A threonine on one of the target's helices sits in the middle of this site, with nonpolar and aromatic side chains around it and charged loops farther out. The target is a DUF6593 domain-containing protein from Exidia glandulosa HHB12029, and the binder is a nanobody. All structures and changes in binding described here are computed, not measured.

Target sequence: MELAFTGCGPLNAVVASKNDEISYSIRTAYSLSKMSTTISHTRDGGRVALIEWPAFGPNLLTLGEERVSPSSSSTSSSSSIRVGTYLKRETWYSNSRSFEYDGTLYTWVDVPFKSLRLVADGEKVPIAVLTECPFKKTRLSISTEGLVSVNSDTILVTALIMLHKRRQRRKKRHAASGGGP

Starting nanobody: QVQLVESGGGVVQTGDSLMLSCTVSGHIPSNHLVGWFRQTPRKQREFVAAINWYENIAIYGNSVKGRFTVSRDNAKNMVYLRMNSLKPEDTAVYFCAVIRQVLFKPPSPENADYWGQGTQVTVSS

Structure prediction before any mutation:
């Protein structure tokens, strides 16, 4: 399955398959202290996630619409969790990050000048690939194995986080090469 | 607002095939799956298989992968579970459910917002 990003950037885009069988709306609002990115299904506006990018402190992830089951006492509405709890760095010197899904570790491999690749632990063939190209739309490709192993919402949300972090590093390098502090 | 009605359960022999049906009434949100859990008397409900209503993407539990197939028919508002190569261990009450997807988490009973009444499947040896 191939998803294309259409918009002003990865945090303000529609991400859709051919024929719109799958479609996400990604919108970012700016406030004085943070950016807030909302990811929703385009079909019915159902929220997938909210990502908060504060100027100071850790990035926060709020899962979809909080639906407390009747058995969970309904008092503890967990609103947000640190992104680093779910998407951990592989090593201190690597930009690659990993998450666990159904007992299996998945790693977004982030190597400079290469597409971002999602790989299951012990495998070499990626289940998803996020590609930025000059003069082409950004694309997220998800293999058939990827789609049955990890839900597409999780793949998209983690891909978006990885892409934004990569772009932020690129901005830092540009600022440093310009001779500024 | 969502109603689910299962049918197609019964008694079959080891090695047989059986197809379960679930009639879906009401609106299914985009962040939900429609699928199947099963329960034996001594166990918690186990995830079997589910499908995204709009994206036609199926997910399977490890114990049934390669033997069971989930599919949908949007025109009939139906979800099907085809069970092949049935074993006595597949004997259970099978429930249709509408399951909220949660990031980083596979389908689980605590995320099922709606349940059917269940249909008995018995596989004799």
């Amino acid at each position: 399955m191939e998803l294309a990003f259409t918009g002003c950037g990865p945090l303000n885009a529609v991400v859709a398959s051919k024929n719109d069988e799958i479609s996400y709306s990604i919108r970012t609002a700016y406030s004085l202290s943070k950016m807030s990115t909302t990811i929703s299904h385009t079909r019915d506006g159902g929220r997938v996630a909210l990502i908060e990018w504060p100027a100071f402190g850790p990035n926060l992830l709020t899962l979809g619409e909080e639906r407390v089951s009747p058995s969970s006492s309904s008092t503890s509405s967990s609103s947000s969790i640190r992104v680093g709890t779910y998407l951990k760095r592989e090593t201190w010197y690597s930009n690659s990050r990993s998450f666990e899904y159904d007992g299996t570790l998945y790693t977004w491999v982030d190597v400079p000048f290469k597409s971002l690749r999602l790989v299951a632990d012990g495998e070499k063939v990626p289940i998803a690939v996020l590609t930025e190209c000059p003069f082409k739309k950004t694309r997220l490709s998800i293999s058939t194995e990827g789609l049955v192993s990890v839900n597409s919402d999780t793949i998209l949300v983690t891909a978006l986080i990885m892409l934004h972090k990569r772009r932020q590093r690129r901005k830092k390098r540009h600022a440093a090469s310009g001779g500024g502090p | 607002q969502v109603q689910l009605v299962e049918s197609g359960g019964g008694v079959v022999q080891t090695g047989d095939s059986l197809m379960l049906s679930c009639t879906v009434s009401g609106h299914i949100p985009s962040n939900h799956l429609v699928g199947w859990f099963r329960q034996t008397p001594r166990k918690q409900r186990e995830f079997v298989a589910a499908i995204n209503w709009y994206e036609n993407i199926a997910i399977y539990g490890n114990s049934v992968k390669g033997r069971f197939t989930v599919s949908r028919d949007n025109a009939k508002n139906m979800v099907y579970l085809r069970m092949n190569s049935l074993k006595p261990e597949d004997t259970a009450v099978y429930f249709c459910a509408v399951i909220r997807q949660v990031l980083f988490k596979p389908p689980s009973p605590e995320n099922a917002d709606y349940w059917g009444q269940g249909t008995q499947v018995t596989v004799s040896s």

Numbering runs sequentially along each chain and follows no antibody scheme. At the start, binder CDR3 residues L103 and F104 both rest on that threonine, target T154. CDR1 meets target H41 and D44, while CDR2 lies against target E21, I22, R43 and L147. Each candidate is made from, and compared with, the best design so far, called the parent.

With L103S in CDR3, predicted binding drops sharply. The leucine lies against target V48, L63, D153, T154 and V157, a largely nonpolar patch. The candidate has no reliable pose, but a small polar serine would probably leave that patch unfilled.

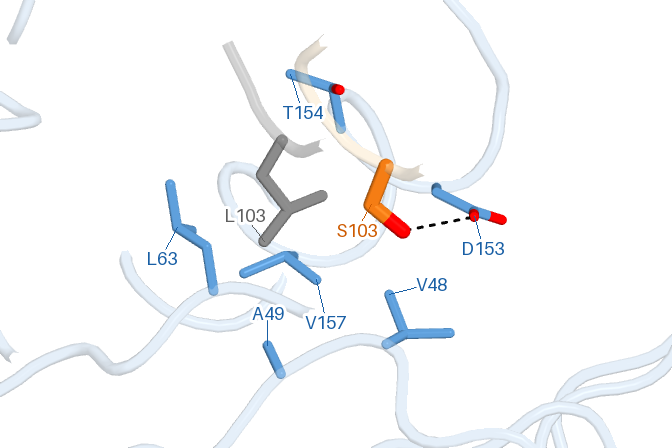
L103S near target V48, L63, T154 and V157, with the old side chain gray, the new one orange and target residues blue. These views use one predicted model apiece and draw its polar contacts as dashes; some don't hold up in repeat predictions, and the text doesn't count them.

In the presence of S30V and N31H, both in CDR1, predicted binding appears diminished. S30 touches target H41 and hydrogen bonds to D44 through both side chain and backbone, whereas N31 only grazes H41, R47 and E65. Valine lacks serine's hydroxyl, but with two replacements and an uncertain pose, neither can be singled out.

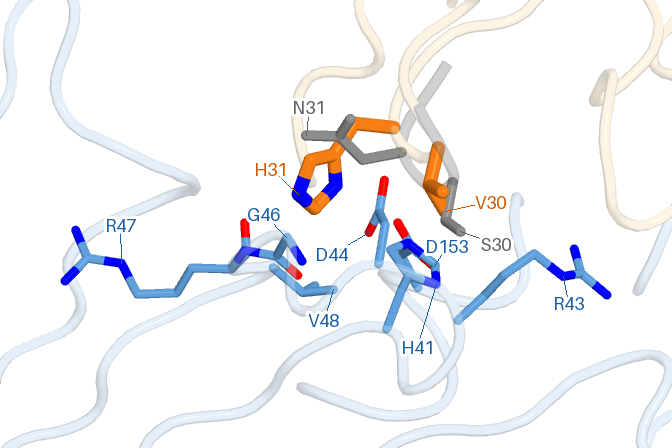
S30V and N31H near target H41, D44 and R47.

E55I, applied to CDR2, yields a much tighter binder in the model and becomes the parent. Both side chains lie against target E21 and I22. Isoleucine plausibly helps by removing a negative charge beside E21 and giving I22 a nonpolar partner. Binder N31 also settles onto target H41 and hydrogen bonds to D153, and binder I57 gains contact with target V148.

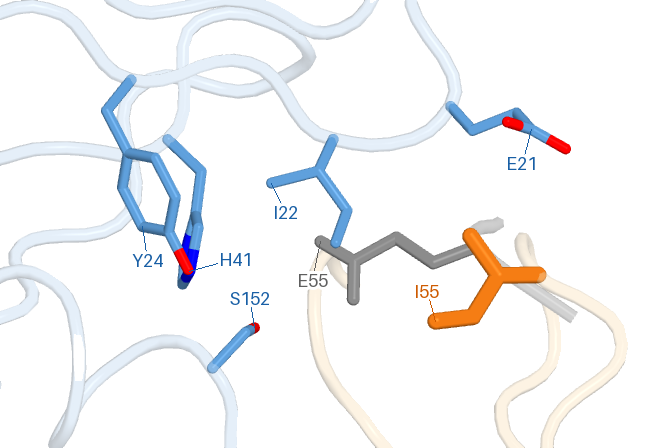
E55I near target E21, I22 and Y24.

I59Y, just past those CDR2 contacts, is likely a setback for predicted binding. Isoleucine only brushes target V148, and tyrosine rests against it properly. However, hydrogen bonds from binder N31 to target D153 and from the binder V102 backbone to target N151 disappear, so the larger ring may nudge the nanobody out of position.

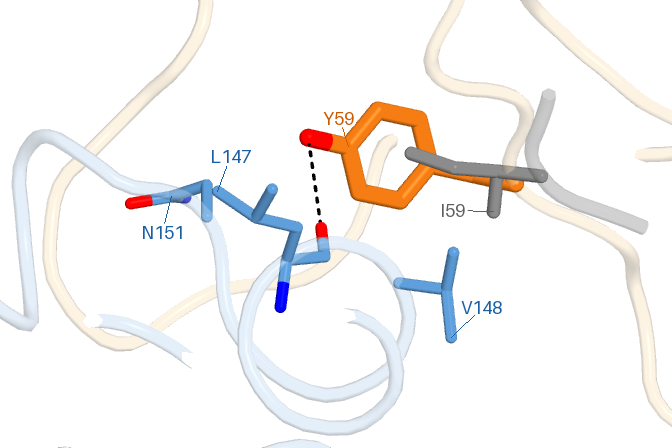
I59Y near target L147, V148 and N151.

As a result of L103W, computed affinity decreases steeply. No dependable pose emerges to replace leucine's fit against target V48, L63, T154 and V157. Tryptophan is hydrophobic but much bulkier, so, taken with serine, it suggests that size and shape matter here along with nonpolar character.

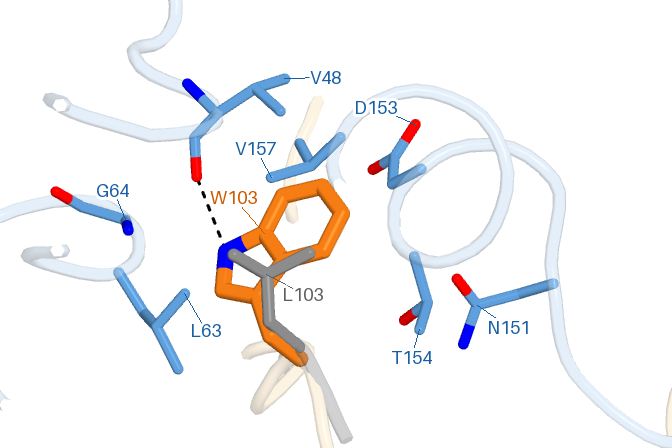
L103W near target V48, L63, T154 and V157.

What happens with L103P and P106V together is that predicted binding falls a long way. In the parent, L103 fills its nonpolar patch and P106 touches target D102. Removing one proline and adding another could reshape CDR3, but the model settles on no pose and the two effects cannot be separated.

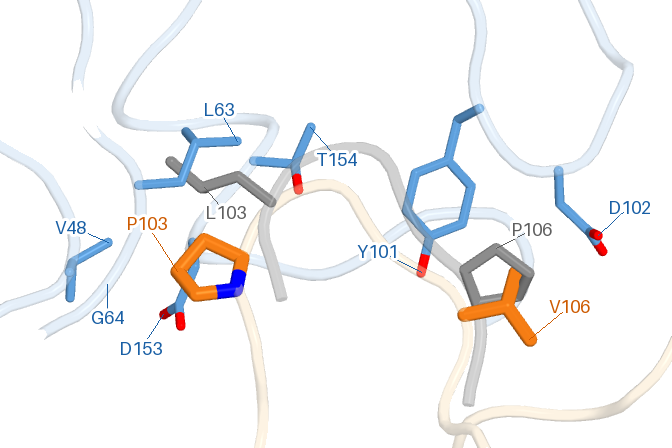
L103P and P106V near target L63, Y101, D102 and T154.

In the presence of N31H alone, predicted binding appears unaffected, and the parent stays. Histidine keeps asparagine's contact with target H41 but loses its hydrogen bond to D153, so that bond seems dispensable. This points to S30V as the trouble in the earlier pair, although the parent has since changed.

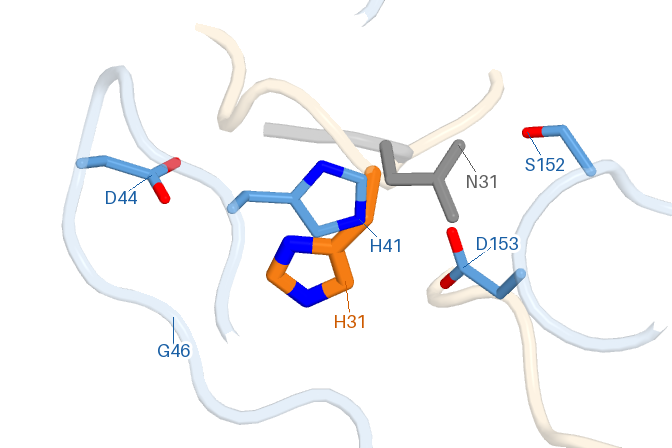
N31H near target H41, S152 and D153.

I57A, applied to CDR2, yields a far looser binder in the model. Isoleucine covers target L147 and V148, while alanine only skims I22 and S152, probably too short to anchor this nonpolar edge. Binder S30 and Q101 gain hydrogen bonds to target H41 and D153, respectively, but binder N31 loses its contacts with those residues and V102 loses its bond to target N151.

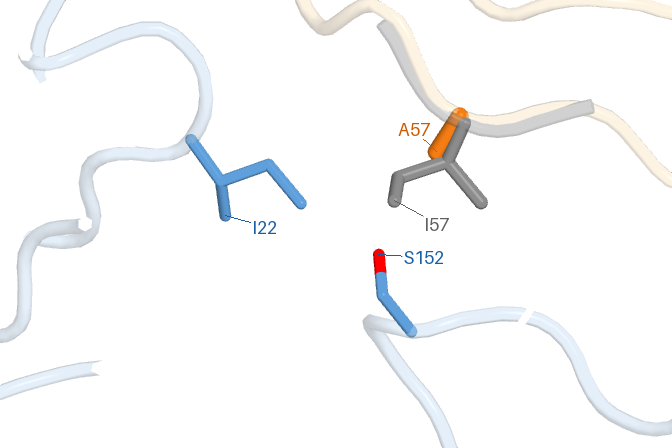
I57A near target I22 and S152, with the old binder laid onto the new pose.

P106E in CDR3 is likely a major setback for predicted binding. Proline rests on target D102, and the glutamate candidate has no trustworthy pose. Placing one acid beside another may cause repulsion, and the loop may also miss proline's rigidity.

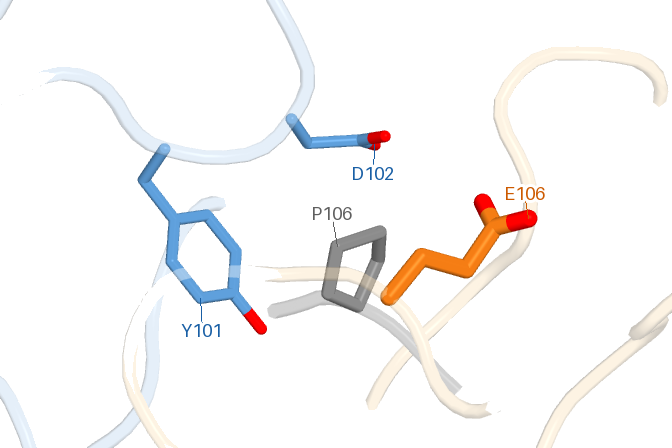
P106E near target Y101 and D102.

As a result of Y54R in CDR2 and F104Y in CDR3, computed affinity decreases greatly, with no clear pose. Y54 lies against target R43, where arginine would bring like charges together. F104 sits in a pocket of target L61, L63, Y86, F99, T154 and T158, with a backbone hydrogen bond to T154, and an added hydroxyl might not fit. Either replacement could be responsible.

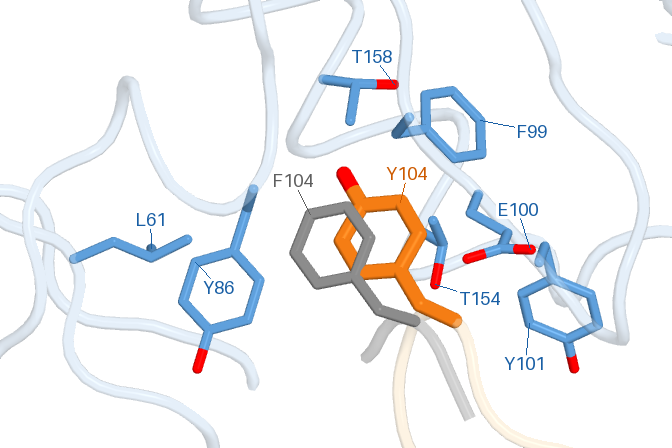
F104Y near target L61, Y86, F99 and T154, with the variant laid onto the earlier design's pose.

With E110L and D113W in CDR3, predicted binding goes up, and this candidate becomes the parent. Neither acid holds a steady contact beforehand, although D113 pairs with target R67 in the starting design. L110 now lies on target S69 and P70, W113 lies on E66, R67 and T75, and both hydrogen bond to R67 through their backbones. Binder R100 also bonds to the target E65 backbone, K105 forms a salt bridge with E66, and P109 meets P70. CDR3 seems to gain a second foothold on this loop, possibly helped by shedding negative charge near its glutamates, but the credit belongs to the pair.

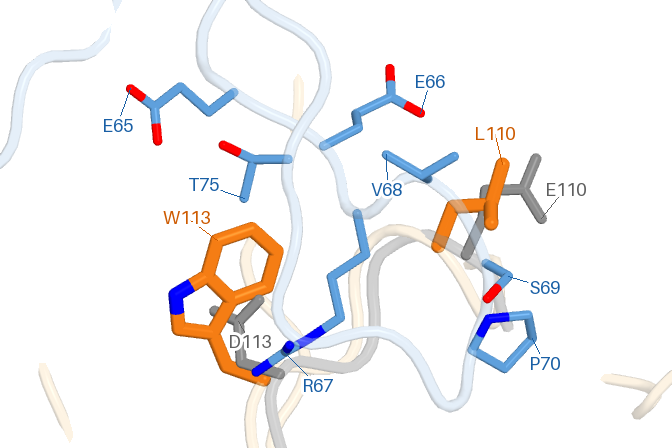
E110L and D113W near target E66, R67, S69, P70 and T75.

In the presence of F104V, predicted binding appears greatly diminished, and the pose is unresolved. Valine is nonpolar but probably too short to reach across target L61, Y86 and F99 as the phenylalanine ring does. This single replacement shows that the position matters in its own right.

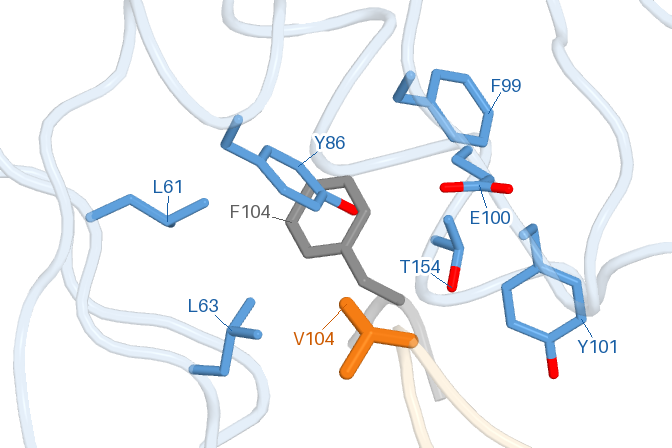
F104V near target L61, L63, Y86 and F99.

I57E and F104E, applied together, yield a much looser predicted binder with no settled pose. I57 covers target L147 and V148, and F104 fills the aromatic pocket. Both replacements put charge where nonpolar contact had been, which is presumably costly, though their shares are unknown.

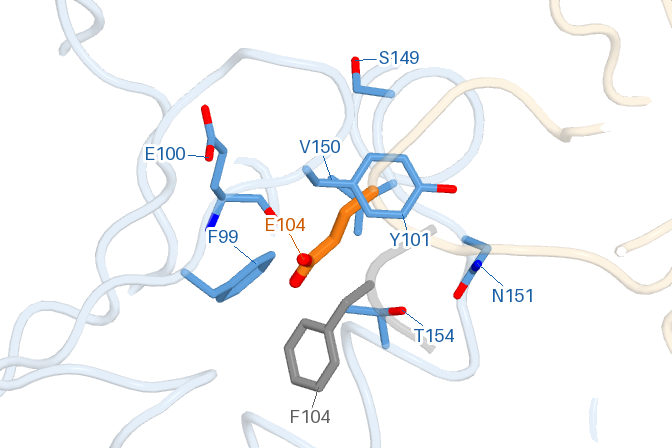
F104E near target F99, Y101 and T154, with the variant laid onto the earlier design's pose.

P29L in CDR1 with A112K in CDR3 is likely a serious setback for predicted binding. Leucine makes fuller contact with target D44 than proline does, but lysine loses the backbone hydrogen bond from A112 to target R67 and finds no lasting partner. Binder N31 loses its bonds to target S152 and D153, and the salt bridge from binder K105 to target E66 breaks. Lysine may be unwelcome beside R67, or CDR1 may need its proline.

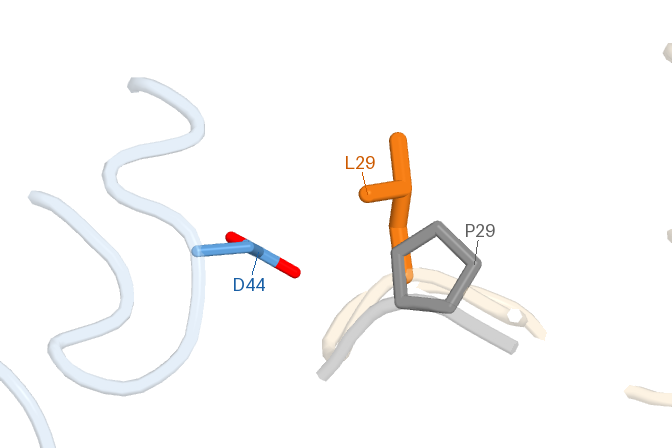
P29L beside target D44.

As a result of Y54D, computed affinity increases, and the replacement is carried forward. Tyrosine simply leans on target R43, whereas aspartate forms a salt bridge with it. Charge pairing is the probable reason, which also fits the poor showing of the candidate with arginine here.

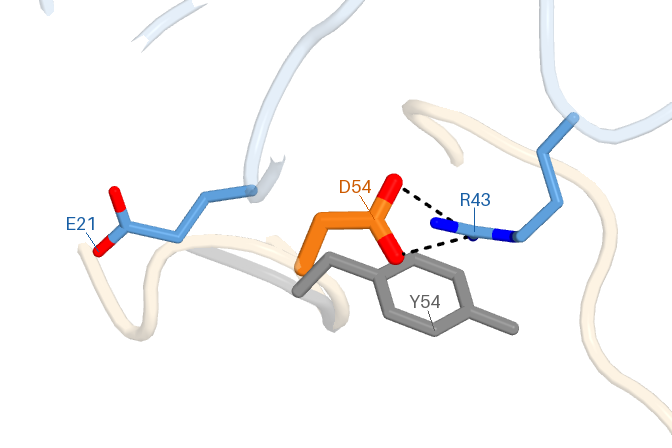
Y54D near target E21 and R43.

With F104T and W113Y, predicted binding goes down heavily. Threonine only grazes target L63, Y86 and Y101, giving up the pocket and the backbone bond to T154. Tyrosine touches target V68 in place of tryptophan's R67 and T75. Binder N31 gains target I22, but binder I55, V102 and K105 lose contacts with target M1, N151 and E66, respectively. The F104V result makes the emptied pocket a likely contributor, but W113Y is not tested alone.

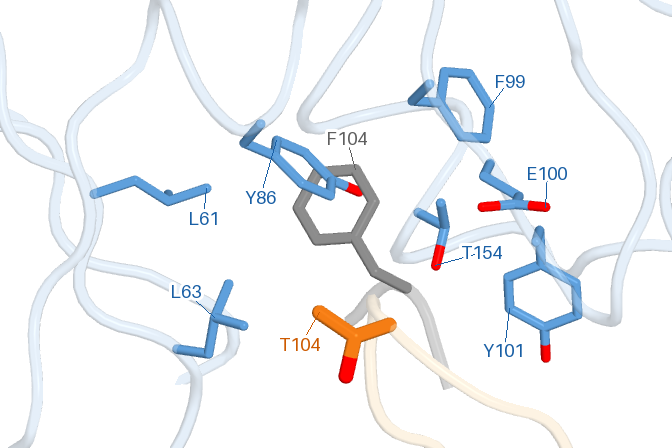
F104T near target L61, L63, Y86 and F99.

The best design overall carries Y54D, E55I, E110L and D113W. It has a confidently modelled interface and is predicted to bind far better than the starting nanobody.

Final nanobody: QVQLVESGGGVVQTGDSLMLSCTVSGHIPSNHLVGWFRQTPRKQREFVAAINWDINIAIYGNSVKGRFTVSRDNAKNMVYLRMNSLKPEDTAVYFCAVIRQVLFKPPSPLNAWYWGQGTQVTVSS

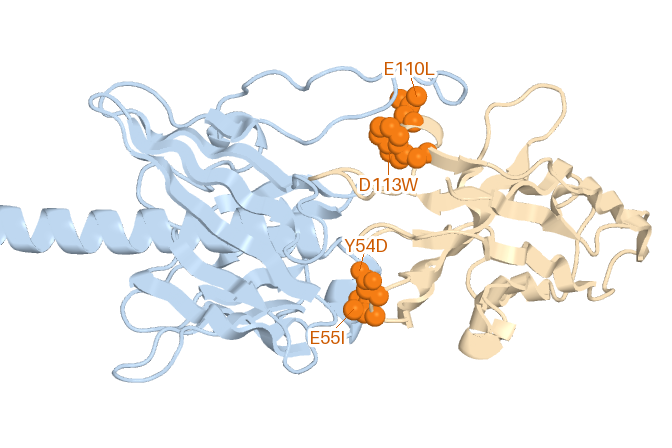
The final complex, with the target pale blue, the binder pale orange and side chains that differ from the start as orange spheres.

For this target, the predictions favor a nonpolar CDR3 core around target T154: leucine at binder 103 against target L63 and V157, and phenylalanine at 104 among target L61, Y86 and F99, followed by proline at 106. In CDR2 they favor aspartate at 54 opposite target R43, and isoleucines at 55 and 57 over target I22, L147 and V148. Leucine at 110 and tryptophan at 113, taken together, extend the interface along the target loop from E66 to P70. Serine at 30 seems worth keeping for its bonds to target D44, while 31 tolerates histidine.

The predictions argue against much smaller or bulkier side chains at binder 103, shrinking 57 or 104, and tyrosine at 59. They also disfavor acids at 55 and 106, which face target E21 and D102, and suggest that an added contact is worth little if it unseats others.